Shaping a nanobody against ferrous iron transport protein A

A phenylalanine on a helix of ferrous iron transport protein A is the landmark of this binding site. Glutamates and other hydrophobic residues share its helix, and a strand runs nearby. All structures here are modeled, and every verdict on binding is a prediction from those models, with nothing measured.

The target: MPLSMVEEGEPKTIVKVGGKEEVRKFLENLGFVDGTVVTVVSSLGGNMILKVKDSRVALGRDMASKIQVA

The starting nanobody: QVQLQESGGGLVQAGGSLRLSCAASGSLSSSTAMGWYRQAPGKQRELVAVILYGIIAFADSVKGRFTISRDNAKNTVYLQMDSLRPEDTAVYYCNADDYSPGGPNYWGQGTQVTVSS

Predicted structure:
């Protein structure tokens, strides 16, 4: 399921991060790796705010659509 | 070789604001993340905020109080720190980390931020 389709407050587990290698590695360094729990904190307009480990990550919905969760 | 020059640190009362700036002395690749880390005495260096390709990450502890922005034309990153608390007291380090294969990772000297109660 794309992360862009997840509702606020629903915890999901990251399965795969797609996209360009540099972006993928940057997100992996922030904790976006297989098995990590992500929660959508806010989903307003074209941007999403996510909780991953001890961080908040803001990214666009088009980029969130490249992140697969279960 | 790139050098990072930090400015804007200092002493401020709780509830106040500071704006940190960090300018790179040369060109950075488009795959270079710029951001801020901080280290308080006796603690580990922790992420404060980082930006790459419009993706912004920030620590839970600064949520809603700190804003990161970047001027790519000037190779400069800014940290606007609002509603400062004594717990924000630390040395703040600028970081520029290239996420391309073999890409360089640069650190600034650090700038002291002290928040008095």
């Amino acid at each position: 399921m794309p992360l862009s389709m997840v509702e606020e407050g629903e915890p999901k587990t990251i399965v795969k991060v797609g996209g360009k290698e540099e972006v993928r590695k940057f997100l992996e360094n922030l904790g976006f790796v297989d098995g990590t729990v992500v929660t959508v904190v806010s989903s307003l307009g074209g941007n999403m705010i996510l909780k991953v480990k001890d961080s908040r990550v803001a990214l666009g919905r088009d980029m969130a659509s490249k992140i697969q969760v279960a | 070789q790139v050098q990072l020059q930090e400015s804007g640190g200092g002493l401020v009362q709780a509830g106040g604001s500071l704006r940190l700036s960090c300018a790179a002395s040369g060109s950075l690749s488009s795959s270079t993340a710029m951001g801020w880390y901080r280290q308080a005495p006796g603690k580990q260096r922790e992420l404060v905020a980082v930006i790459l390709y419009g993706i912004i990450a920030f620590a839970d502890s600064v949520k809603g109080r700190f804003t990161i922005s970047r001027d790519n034309a000037k190779n400069t990153v800014y940290l606007q720190m609002d509603s400062l608390r004594p717990e924000d007291t630390a040395v703040y380090y600028c970081n520029a980390d290239d996420y391309s294969p073999g890409g360089p990772n640069y650190w600034g000297q650090g700038t002291q931020v002290t928040v008095s109660s």

Numbering is sequential along each chain, with no antibody scheme applied. The nanobody's CDR loops gather around that phenylalanine, target F26, while CDR2 also pairs its backbone with the target strand at R56 and A58. Each round makes substitutions in the incumbent, the best nanobody so far, and is judged against it.

What does A33S+L52D+Y99I do, given that all three original residues touch target F26, and Y99 also meets E22, K25 and N29? The variant is expected to be a far weaker binder, and the start remains the incumbent. No reliable pose emerges, so there are no new contacts to read. Placing polar groups beside F26 while removing an aromatic partner probably spoils the fit, though the substitutions cannot be separated.

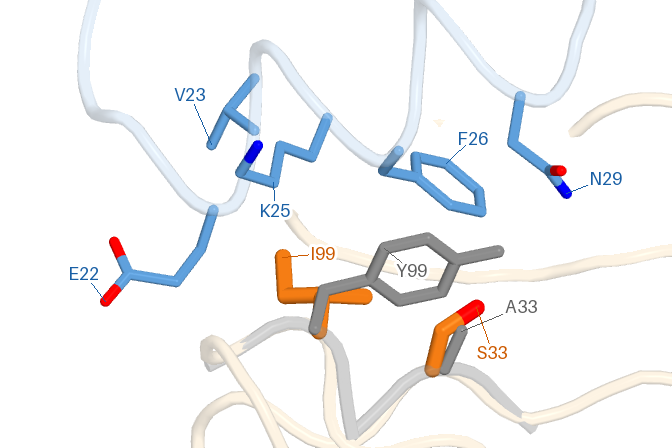
Y99I and A33S, laid onto the earlier pose near target E22, K25, F26 and N29, with old side chains gray, new ones orange and target residues blue. Dashes in these pictures mark polar contacts in a single prediction; the text goes by what most predictions agree on, which may be fewer bonds.

How about I56F+Y99S, where I56 makes a backbone hydrogen bond to target A58 and Y99 lies along the helix? Again a much weaker binder is expected. F56 keeps the bond and adds packing on A58, but S99 reaches only E22. Uncovering target K25, F26 and N29 is the likelier cost.

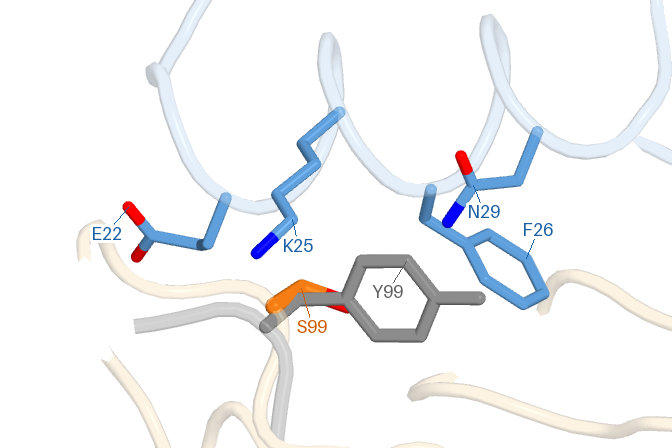
Y99S beside target E22, K25, F26 and N29.

What comes of F58W+D98R, when F58 bonds through its backbone to target R56 and D98 has no steady partner? This pair is expected to make a stronger binder and becomes the incumbent. W58 preserves the bond and spreads over target I49, R56 and A58, while R98 grazes E22 and nanobody Y53 gains a hydrogen bond to it. Both the broader ring and a positive charge near the glutamate could contribute.

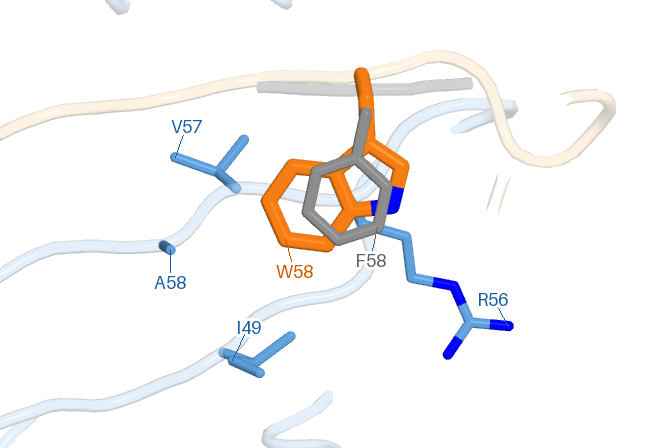
F58W with target I49, R56, V57 and A58.

Does G54Q matter, at a CDR2 glycine that only brushes target A58? The result is expected to be a stronger binder, so Q54 is carried forward. The glutamine also just brushes A58, and the contacts do not explain the gain.

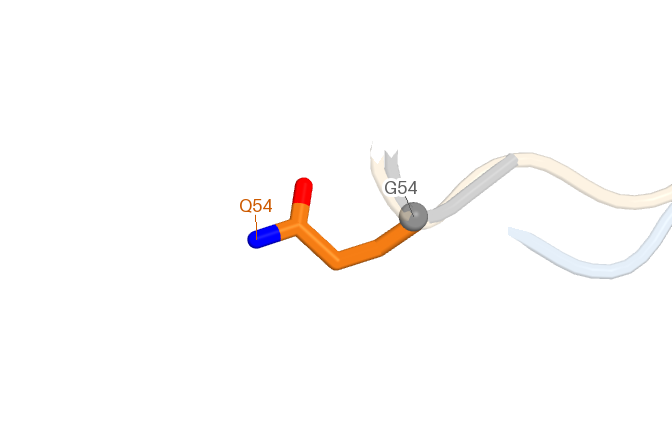
G54Q, with no target residue near enough to draw.

What follows from Y53M+I55T+P101T? In the incumbent, Y53 bonds to target E22 and leans on V23, I55 rests on F26 and L59, and P101 skims E21. A far weaker binder is expected, and the set is dropped. M53 loses the bond and scarcely reaches V23, while T55 brings a hydroxyl to the same hydrophobic neighbors. These changes seem to outweigh new hydrogen bonds from T101 to target E21 and K25.

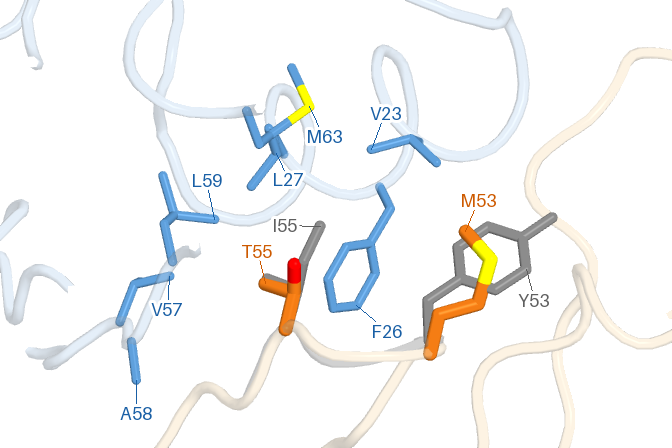
I55T and Y53M near target V23, F26, L27 and L59.

And S31G, at a CDR1 serine resting against target E22? Predicted binding is about the same, and the incumbent stays. Glycine hardly touches E22, which suggests the serine's contact is worth little.

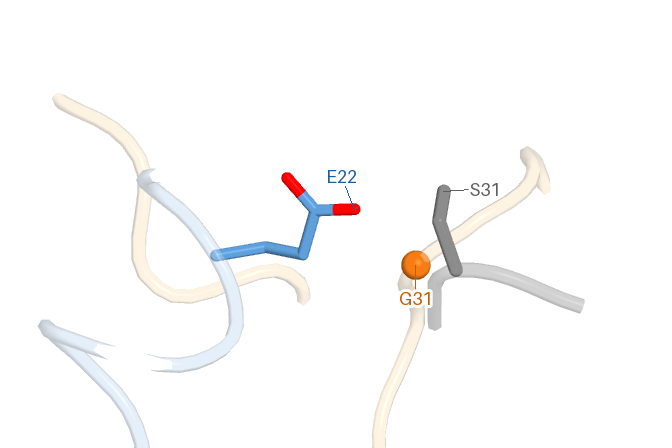
S31G next to target E22.

How does I51V+Y99F fare, with I51 at the fringe of target F26 and Y99 against K25, F26 and N29? The variant is expected to be an equally good binder and is not adopted. Both new residues reproduce the old contacts, so the hydroxyl at 99 appears dispensable when the ring stays.

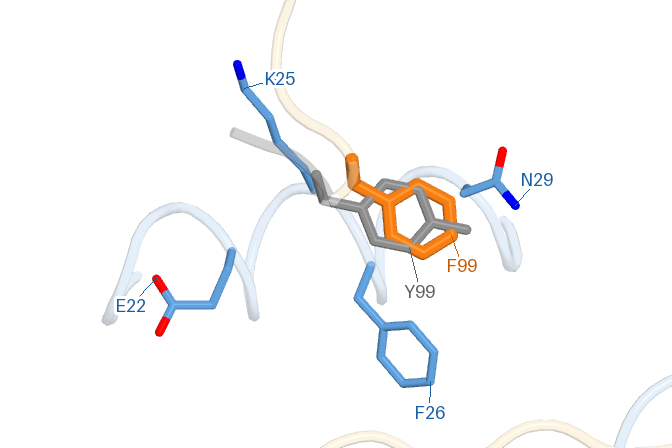
Y99F alongside target E22, K25, F26 and N29.

What about S29V+S31G+D97E, where only S31, against target E22, has a steady contact? The trio is expected to give a stronger binder and takes over as incumbent. V29 and E97 find no lasting partner and G31 merely grazes E22, but nanobody R98 now packs against that glutamate and forms a salt bridge with it. Since S31G alone was neutral, the other substitutions or the combination may help the loops position R98.

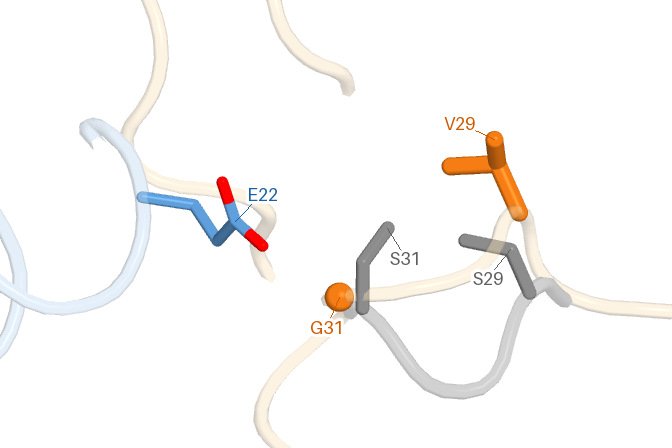
S31G and S29V, shown with target E22.

Where does S100N lead, at a serine that just reaches target E21? Expected binding is essentially unchanged, so S100 stays. N100 hydrogen-bonds to E21 and packs on E21 and E22, while nanobody R98 and P101 lose packing on those glutamates. The gains and losses may cancel.

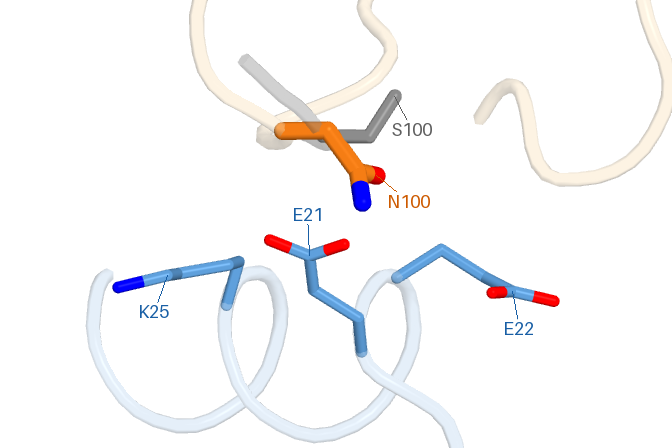
S100N near target E21, E22 and K25.

What happens with Y53F+I55L+W58F? Y53 holds target E22 and V23, I55 covers F26 and L59, and W58 spans I49, R56 and A58. The combination is expected to be a much weaker binder. F53 stays on V23 but has no hydroxyl for E22, and F58 keeps only its backbone bond. L55 retains its partners and adds V23, so the other two look more suspect, though none is tested alone here.

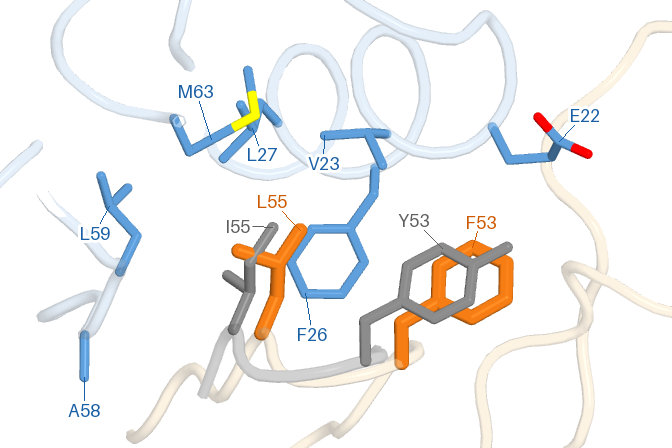
I55L and Y53F among target E22, V23, F26 and L59.

What does Y99L do in place of the ring lying on target K25, F26 and N29? It is expected to yield a weaker binder. Leucine touches E22, K25 and F26 but misses N29, and the salt bridge from nanobody R98 disappears. With phenylalanine tolerated earlier, a flat ring seems to suit this stretch of helix better than a branched chain.

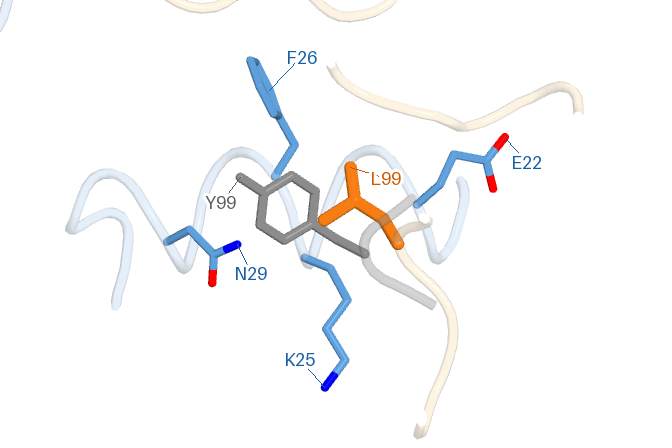
Y99L facing target E22, K25, F26 and N29.

What is the effect of I55T by itself, at the isoleucine between target F26 and L59? A far weaker binder is expected from this single substitution. T55 still meets F26 but here loses L59. Threonine is smaller and more polar, so it probably fills this hydrophobic patch poorly, which could also account for much of the earlier loss with Y53M+I55T+P101T.

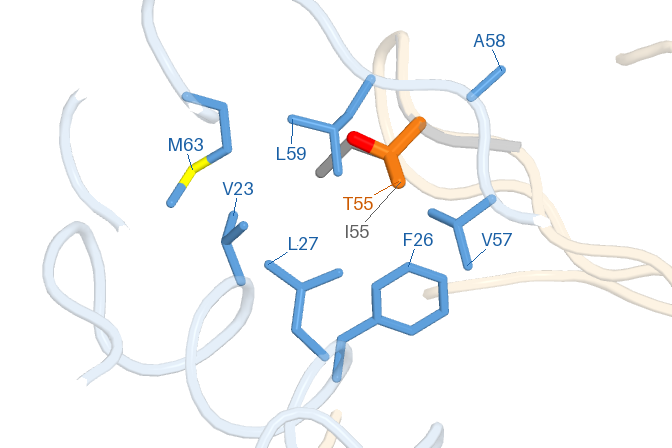
I55T with target V23, F26, L27 and L59.

How does Q54Y+R98E turn out, when Q54 skims target A58 and L59 and R98 pairs with E22? The variant is expected to be a weaker binder and is set aside. Y54 only grazes A58, and E98 has no steady contact. Trading a salt bridge for a like charge near E22 is the plausible cause, though Y54 may share in it.

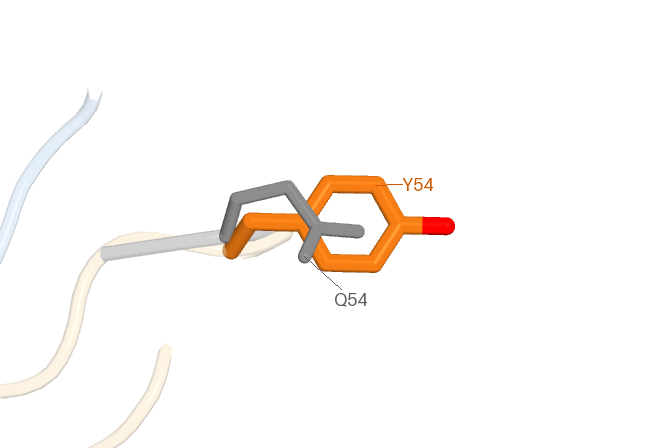
Q54Y, with no target residue close enough to appear.

What of I56R+P101K, with I56 bonded through its backbone to target A58 and P101 resting on E21? A comparable binder is expected, and the incumbent holds. Nanobody R56 keeps the bond, while K101 just brushes target E21 and K25. A backbone contact can survive very different side chains, which may explain the tolerance at 56.

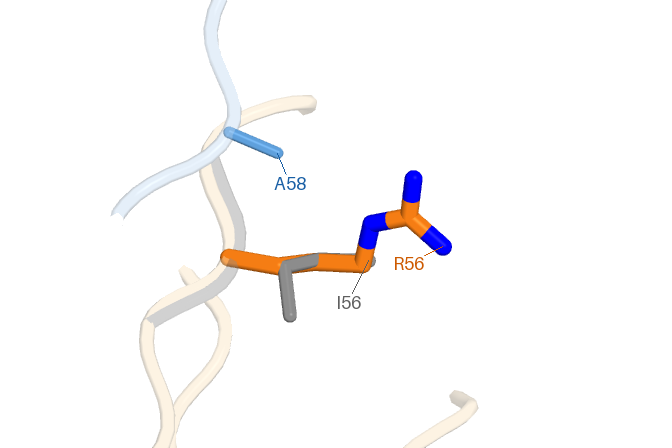
I56R beside target A58.

What does A57Q+R98N bring, given that A57 sits on target L30 and R98 bridges to E22? It is expected to be a much weaker binder. Q57 keeps L30, reaches V57 and hydrogen-bonds to S55, but N98 has no stable partner. The lost salt bridge probably hurts, and glutamine may also be awkward in a space that suits alanine.

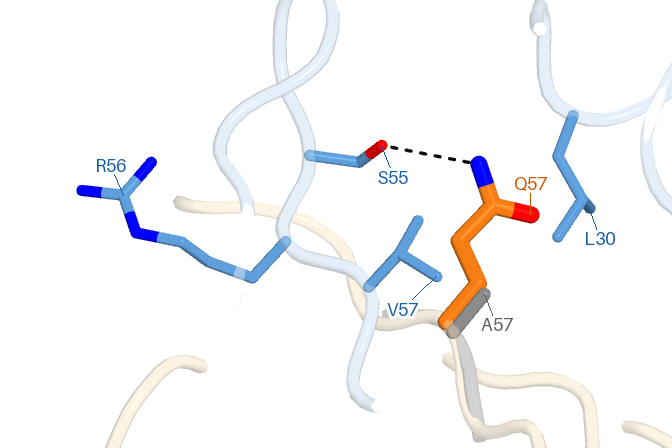
A57Q among target L30, S55, R56 and V57.

And W58Y, at the tryptophan covering target I49, R56 and A58? The expectation is a weaker binder, so W58 remains. Like phenylalanine, tyrosine keeps the backbone bond to R56 without the packing. This isolates position 58 and suggests that the larger indole is what reaches across the strands.

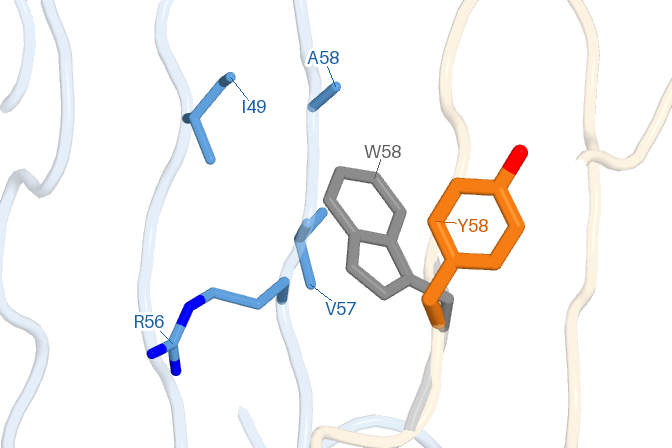
W58Y with target I49, R56, V57 and A58.

How does G31A+Y53N fare, where G31 barely meets target E22 and Y53 bonds to it while resting on V23? This variant is expected to be a weaker binder. A31 gains packing on E22, but N53 loses the bond and almost leaves V23. Because serine and glycine were interchangeable at 31, the missing tyrosine is the likelier reason.

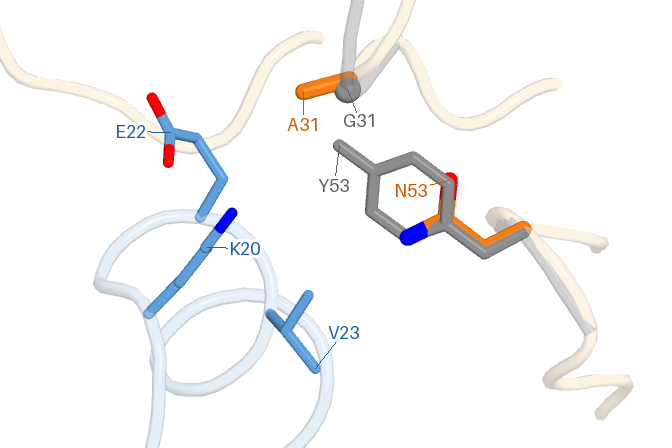
Y53N and G31A near target K20, E22 and V23.

The best design overall carries S29V+S31G+G54Q+F58W+D97E+D98R. It is expected to be a far stronger binder than the start, and its interface is modeled with confidence.

Its sequence: QVQLQESGGGLVQAGGSLRLSCAASGSLVSGTAMGWYRQAPGKQRELVAVILYQIIAWADSVKGRFTISRDNAKNTVYLQMDSLRPEDTAVYYCNAERYSPGGPNYWGQGTQVTVSS

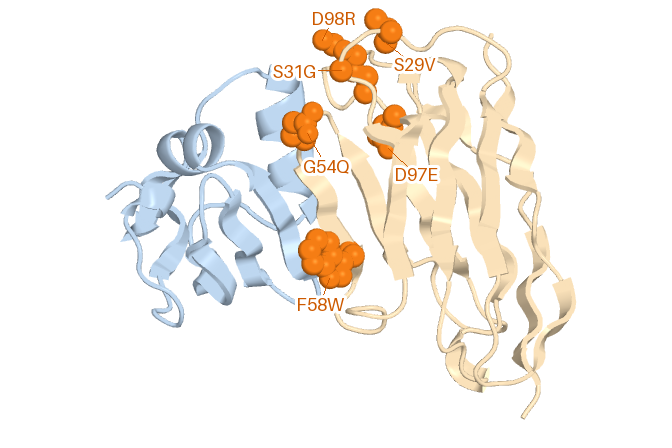
The final complex, with the target pale blue, the nanobody pale orange and the side chains that differ from the start as orange spheres.

For this target, the predictions favor a hydrophobic collar around F26, built from nanobody A33, V50, L52, I55 and an aromatic ring at 99, either tyrosine or phenylalanine. Along the strand they favor backbone pairing through positions 56 and 58, with latitude at 56 and tryptophan at 58. A57 rests on target L30 and framework D60 forms salt bridges with target K51 and R56, though neither was varied alone.

Target E22 appears best served by arginine at 98 and tyrosine at 53, whose ring also covers V23, although both were only changed alongside other residues. Glutamine at 54 is favored over glycine for no evident reason, and extra hydrogen bonds to target E21 bring no clear benefit. The predictions argue against polar side chains in the collar, especially threonine at 55, against smaller rings at 58, and against giving up the ring at 99, the tyrosine at 53 or the positive charge at 98.